Biochemist: The target is the ribosomal subunit interface protein from Burkholderiales.

Target sequence: MHIEVHTTHQITSQESLKAEVAGMVEHTLKRFAEQVSGVAVHLDDENGAKGGVDDIRCTIEARVIGQQVLAVTEHAASVAQAAQGAAAKLSRSLDSALGRQLAKQRSAPGLGELSATLD

Starting minibinder sequence: SEAREREIDDLEDQAENLKRVREVIGMYMKRNREEPSPALEADIKDMISDYNSQRADFMERLRAL

This is the structural model for those sequences.
Amino acid sequence: MHIEVHTTHQITSQESLKAEVAGMVEHTLKRFAEQVSGVAVHLDDENGAKGGVDDIRCTIEARVIGQQVLAVTEHAASVAQAAQGAAAKLSRSLDSALGRQLAKQRSAPGLGELSATLD
Amino acid sequence: SEAREREIDDLEDQAENLKRVREVIGMYMKRNREEPSPALEADIKDMISDYNSQRADFMERLRAL
Repeated sequence: MHIEVHTTHQITSQESLKAEVAGMVEHTLKRFAEQVSGVAVHLDDENGAKGGVDDIRCTIEARVIGQQVLAVTEHAASVAQAAQGAAAKLSRSLDSALGRQLAKQRSAPGLGELSATLD
Repeated sequence: SEAREREIDDLEDQAENLKRVREVIGMYMKRNREEPSPALEADIKDMISDYNSQRADFMERLRAL
């Protein structure tokens, strides 16, 4: 799977930090590698809010084969924590979304859908 | 019933996802305004098309509830 990491100007962006985040996200999502074609990670430092715990925001979007886009957001005190938390959220969201997608594809249109067309 | 409760929970999850995807689209649109890119523009168009498809599915499921 292809993973891109983007940071805002408020986070000092280094290749090693981006590689560490990409590796962490890839590890958490590796069991979905055949269902997910692309992942983008967006890191932002909300430190301007000052005094708050969990100043780092991580948003992860995933492109699921079948053209569904999923996105999650996590806040944490550090980049690593935010990325790990977001990846865990996305893993749960992927489980749920893929379960619905597989059930829908396996099942023919239900009676409810056919009834709606008969109206 | 148990099936109806699961459908409601799934709809809530779908609504949350729609909100997050819309936020990502907005972020990409801001980036494209600041540094225009044909590749990013194509990605934005694809994401909007997918968002609209997911939103339509959500609305249909909500009406069927």

Structural biologist: Every structure and binding outcome here is computed rather than measured.

Biochemist: Does the binder replacement N17E strengthen binding?

Structural biologist: No, predicted binding gets far weaker. N17, in helix 1, hydrogen-bonds to the backbone of target V69 and A71 and rests against L70. The glutamate variant has no reliable pose. An amide can both donate and accept hydrogen bonds, so it probably suits this strand better than a carboxylate, which only accepts.

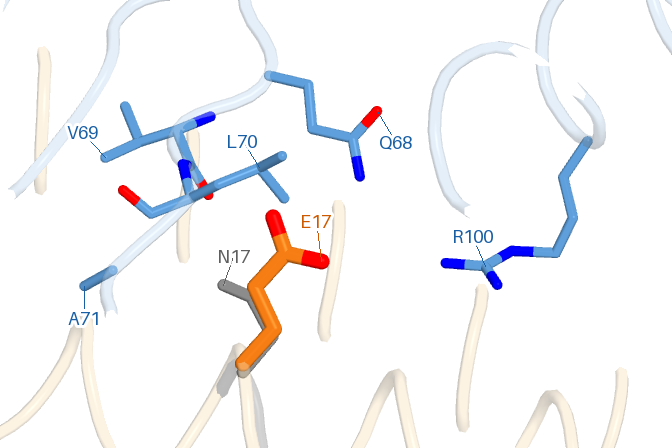
N17E laid onto the earlier pose near target V69, L70 and A71, with the old side chain gray, the new one orange and target residues blue. Throughout, dashed lines are the polar contacts of just the one model drawn; the description keeps to bonds found in a majority of the models.

Biochemist: If V24W were the only change, would binding remain the same?

Structural biologist: No, it is predicted to fall sharply. V24, in helix 1, only grazes target T59, E61 and A71. With tryptophan the binder cannot be placed confidently, perhaps because the ring needs too much room.

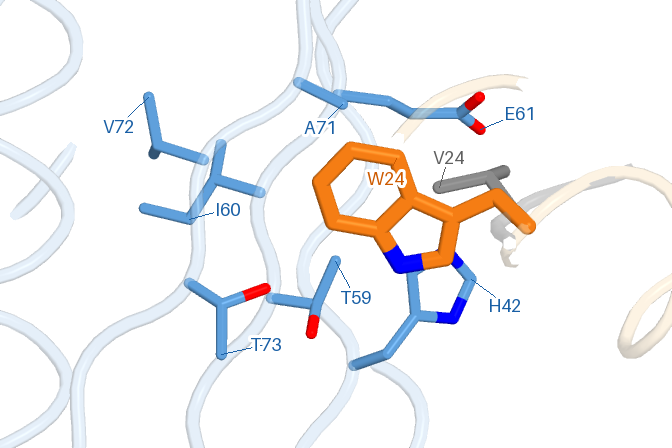
V24W laid onto the earlier pose near target T59, E61 and A71.

Biochemist: Would the D43S variant outcompete the starting design?

Structural biologist: No, it is expected to lose badly. D43, in helix 2, makes only glancing contact with target R63, yet serine leaves the pose uncertain. The contacts don't explain so large a loss.

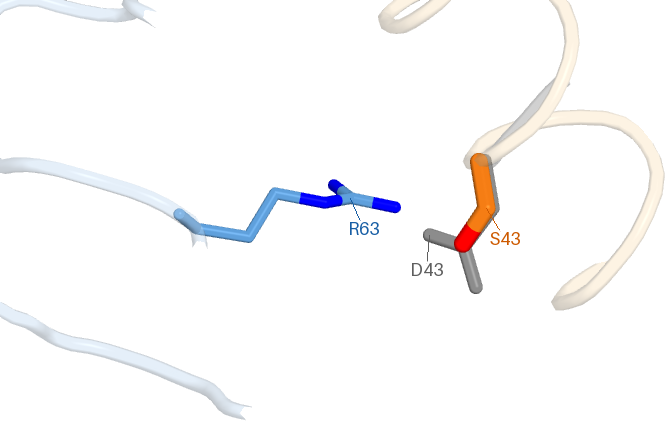
D43S laid onto the earlier pose near target R63.

Biochemist: Should Y28L be avoided?

Structural biologist: Yes, modelled binding drops steeply. Y28, in helix 1, lies against target H42 and E61 and hydrogen-bonds to both. The leucine variant has no dependable pose, plausibly because it lacks both the flat ring and the hydroxyl.

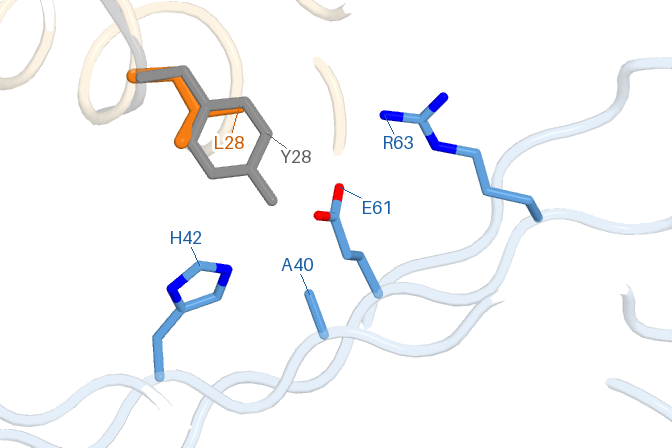
Y28L laid onto the earlier pose near target H42 and E61.

Biochemist: Tell me if M27T compromises binding.

Structural biologist: Yes, the predicted loss is large. M27, in helix 1, leans on target H42, while threonine gives no convincing complex. Its short, branched side chain may not reach, and it is less suited to a helix. The starting sequence remains the working design.

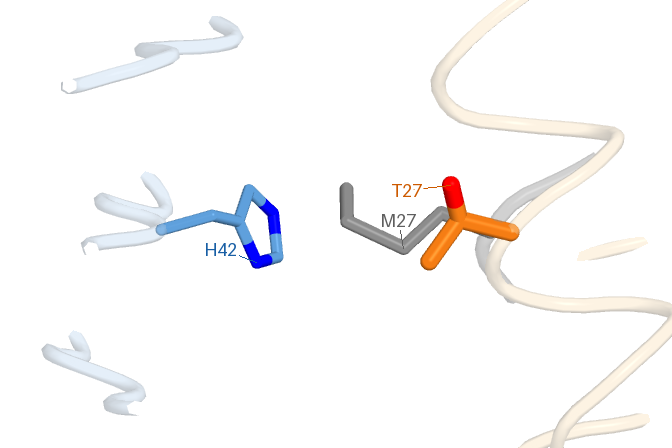
M27T laid onto the earlier pose near target H42.

Biochemist: Does D43Y strengthen binding?

Structural biologist: Yes, predicted binding improves, and D43Y enters the working design. Where aspartate only brushes target R63, tyrosine hydrogen-bonds to target E61. Its greater reach probably helps, and its hydroxyl can donate to a carboxylate that aspartate would repel.

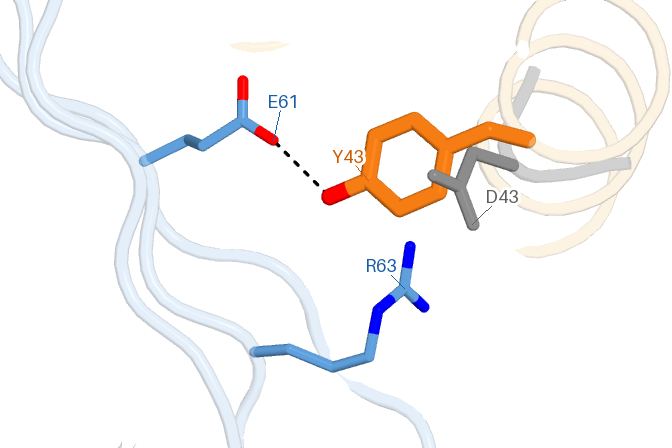
D43Y with target E61 and R63.

Biochemist: If D10I were the only difference from the working design, would binding remain the same?

Structural biologist: No, it is expected to increase, so D10I is kept. D10, in helix 1, forms a salt bridge with target R100 in the starting design but hardly meets it once Y43 is present. Isoleucine nestles against R100, possibly using the nonpolar stretch of the arginine side chain.

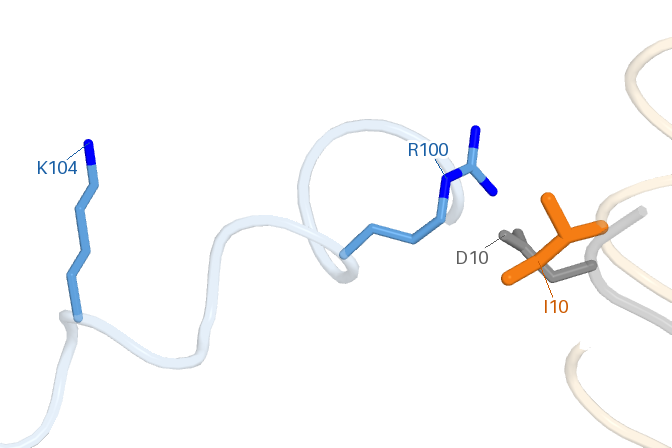
D10I with target R100 and K104.

Biochemist: Would the Y43R variant outcompete the working design?

Structural biologist: Plausibly not; the predictions look evenly matched, and Y43 stays. Arginine trades the hydrogen bond to target E61 for a salt bridge with target E4, while binder M47 gains contact with E61. Position 43 seems to suit long side chains with polar ends.

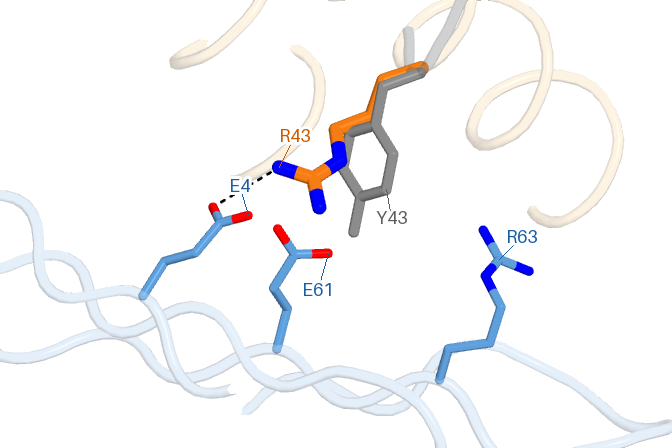
Y43R with target E4, E61 and R63.

Biochemist: Should M47R be avoided?

Structural biologist: Yes, computed binding falls a long way. M47, in helix 2, lightly touches target E61, R63 and V69, and the arginine variant has no trustworthy pose. Placing a positive charge near R63 may be the problem.

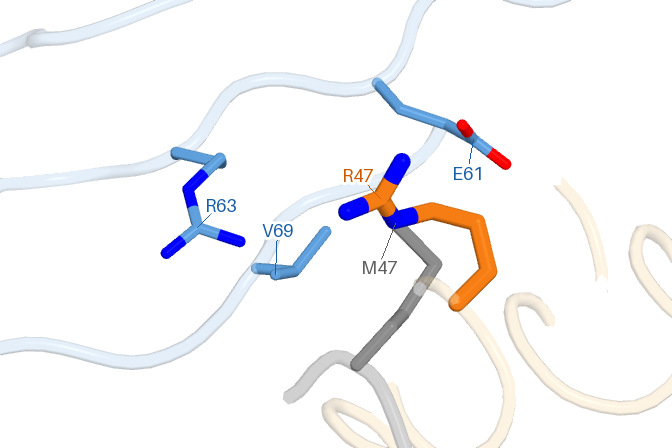
M47R with target E61, R63 and V69.

Biochemist: Tell me if R31Q compromises binding.

Structural biologist: Yes, predicted binding weakens. R31, in helix 1, hydrogen-bonds to target H6, whereas glutamine holds no consistent contact. Binder M27 also loses a contact with target T59 that came with D10I. Glutamine may be too short to secure this end of the helix.

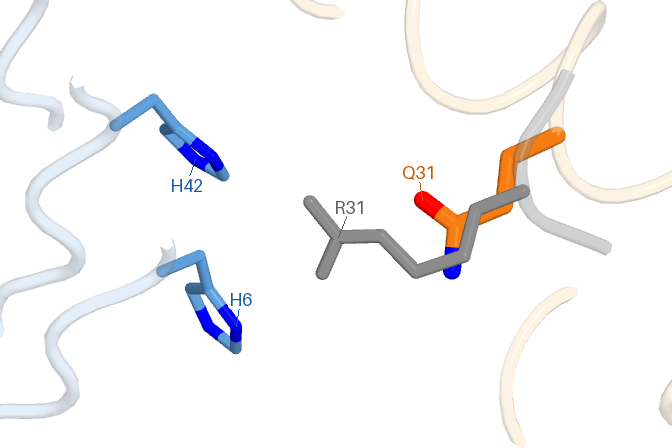
R31Q with target H6 and H42.

Biochemist: Does R20H strengthen binding?

Structural biologist: No, modelled binding gets weaker. R20, in helix 1, lies across target A71 and T73. Histidine touches both and adds V72, so the contacts alone don't explain the loss. A rigid polar ring may fit this strand less well.

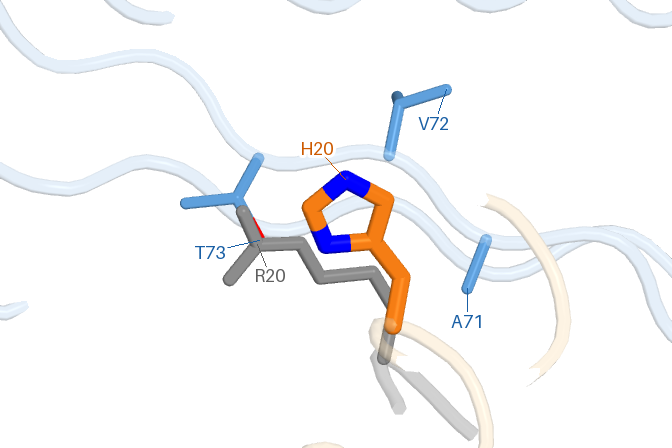
R20H with target A71, V72 and T73.

Biochemist: With D50I as the only difference, would binding remain the same?

Structural biologist: No, it is predicted to increase, and D50I joins the working design. D50, in helix 2, sits against target Q68 and V69 and hydrogen-bonds to their backbone. Isoleucine gives up those bonds but covers Q67, Q68 and V69. Nonpolar contact may be worth more here, since partly burying a charge is costly.

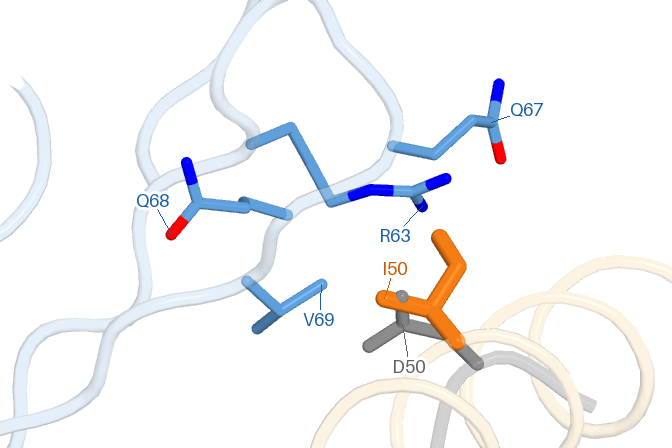
D50I with target Q67, Q68 and V69.

Biochemist: Would the R20L variant outcompete the working design?

Structural biologist: Probably not; they are about level in the predictions, so R20 stays. Leucine keeps the contacts with target A71 and T73 and adds V72, while binder R31 settles against target H6. The charge at position 20 thus appears dispensable. Histidine touches the same residues as leucine yet loses ground, suggesting that shape or nonpolar surface matters.

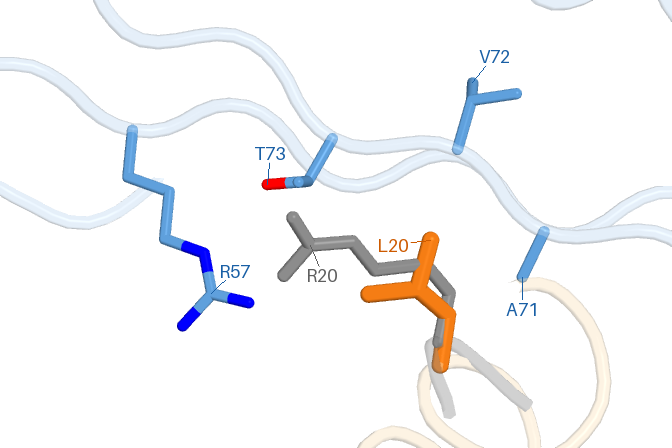
R20L with target A71, V72 and T73.

Biochemist: Should M47R be avoided with I50 in the binder?

Structural biologist: Yes, predicted binding drops sharply in this trial too. Methionine now rests on target E61. Arginine contacts target E61 and V69 and forms a salt bridge with E61, and binder I50 gains contact with target R63. But the new charge sits close to R63, and that repulsion may outweigh the gains.

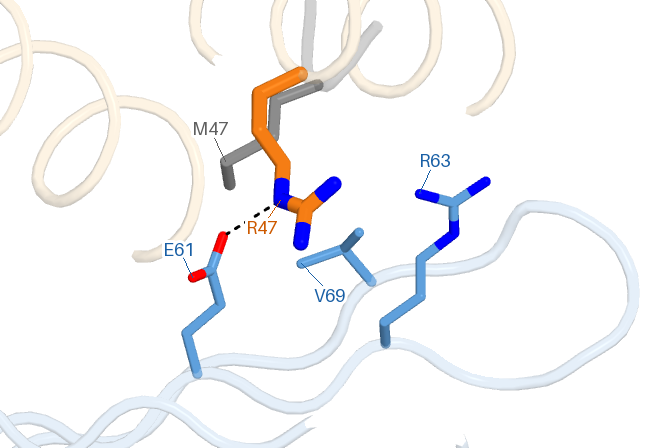
M47R with target E61, R63 and V69.

Biochemist: Tell me if N17R compromises binding.

Structural biologist: Yes, severely, according to the prediction. Asparagine still holds the backbone of target V69 and A71 and touches L70, while arginine leaves the binder without a credible pose. Longer side chains of either charge fare badly, suggesting that this site depends on the short amide's geometry.

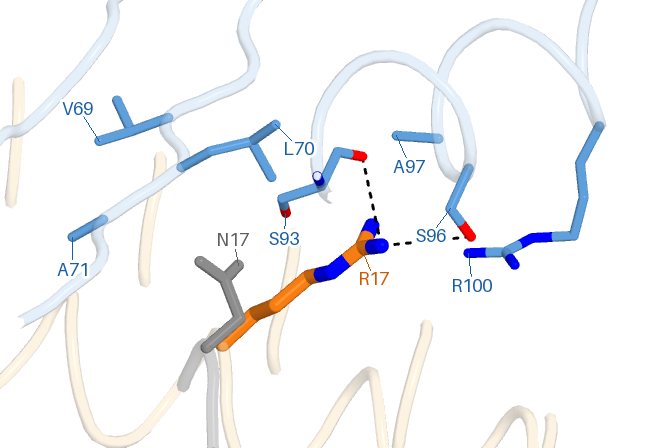
N17R with target V69, L70, A71 and R100.

Biochemist: Does Q14M strengthen binding?

Structural biologist: Yes, computed binding improves, and Q14M is carried forward. At this helix 1 position, both glutamine and methionine only skim target R100, so the contacts don't account for the gain.

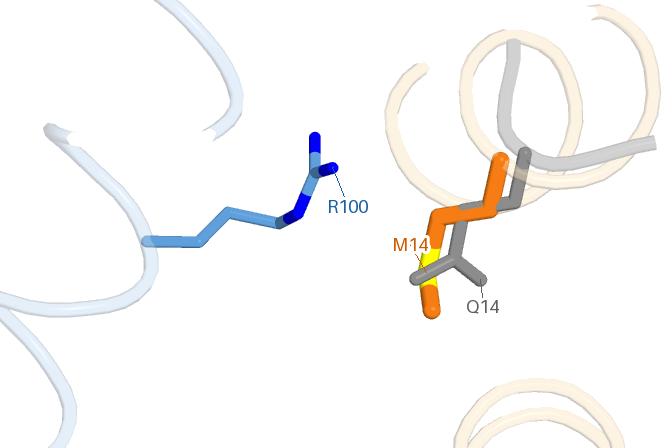
Q14M with target R100.

Biochemist: If I50S were the only difference, would binding remain the same?

Structural biologist: No, it is expected to decrease, so I50 stays. Isoleucine presses against target Q68 and V69. Serine still touches V69 and hydrogen-bonds to the backbone of Q67 and V69, but loses the Q68 contact. As with aspartate, backbone bonds seem a poor substitute for nonpolar bulk here.

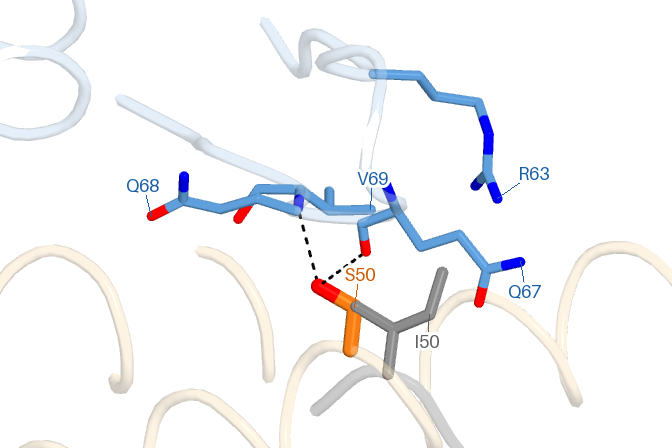
I50S with target Q67, Q68 and V69.

Biochemist: Which design ranks best overall?

Structural biologist: The one carrying D10I, Q14M, D43Y and D50I. Its predicted binding is far better than that of the starting design, and its interface is modelled with confidence.

Final sequence: SEAREREIDILEDMAENLKRVREVIGMYMKRNREEPSPALEAYIKDMISIYNSQRADFMERLRAL

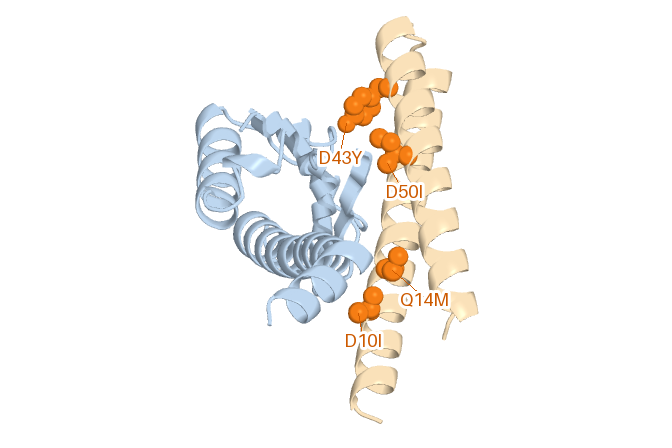
The whole final complex, with the target pale blue, the binder pale orange and side chains that differ from the start as orange spheres.

Biochemist: What does this target want from a binder?

Structural biologist: Along the target strand from Q67 to T73, the predictions favor backbone hydrogen bonds flanked by nonpolar contact. Binder N17 bonds to target V69 and A71, and isoleucine at binder position 50 covers Q68 and V69. Arginine or leucine at position 20 lies over A71 and T73. Binder V21 and Q54 also meet V69, though no trial tests them.

Around target H42 and E61, they favor a compact valine at binder position 24, methionine at 27, tyrosine at 28 and arginine at 31. Position 43 takes tyrosine or arginine. In the final model, Y43 rests against target R63 instead of bonding to E61, and binder D46 forms a salt bridge with R63. Near target R100, the preference is for isoleucine at binder position 10 and methionine at 14.

In the binder, the predictions disfavor long charged residues at 17, histidine at 20, tryptophan at 24, arginine at 47 and small polar residues at 43 or 50. They also argue against the shorter replacements tried at 27, 28 and 31. An added hydrogen bond or salt bridge does not ensure better predicted binding, especially when it costs packing or brings like charges together.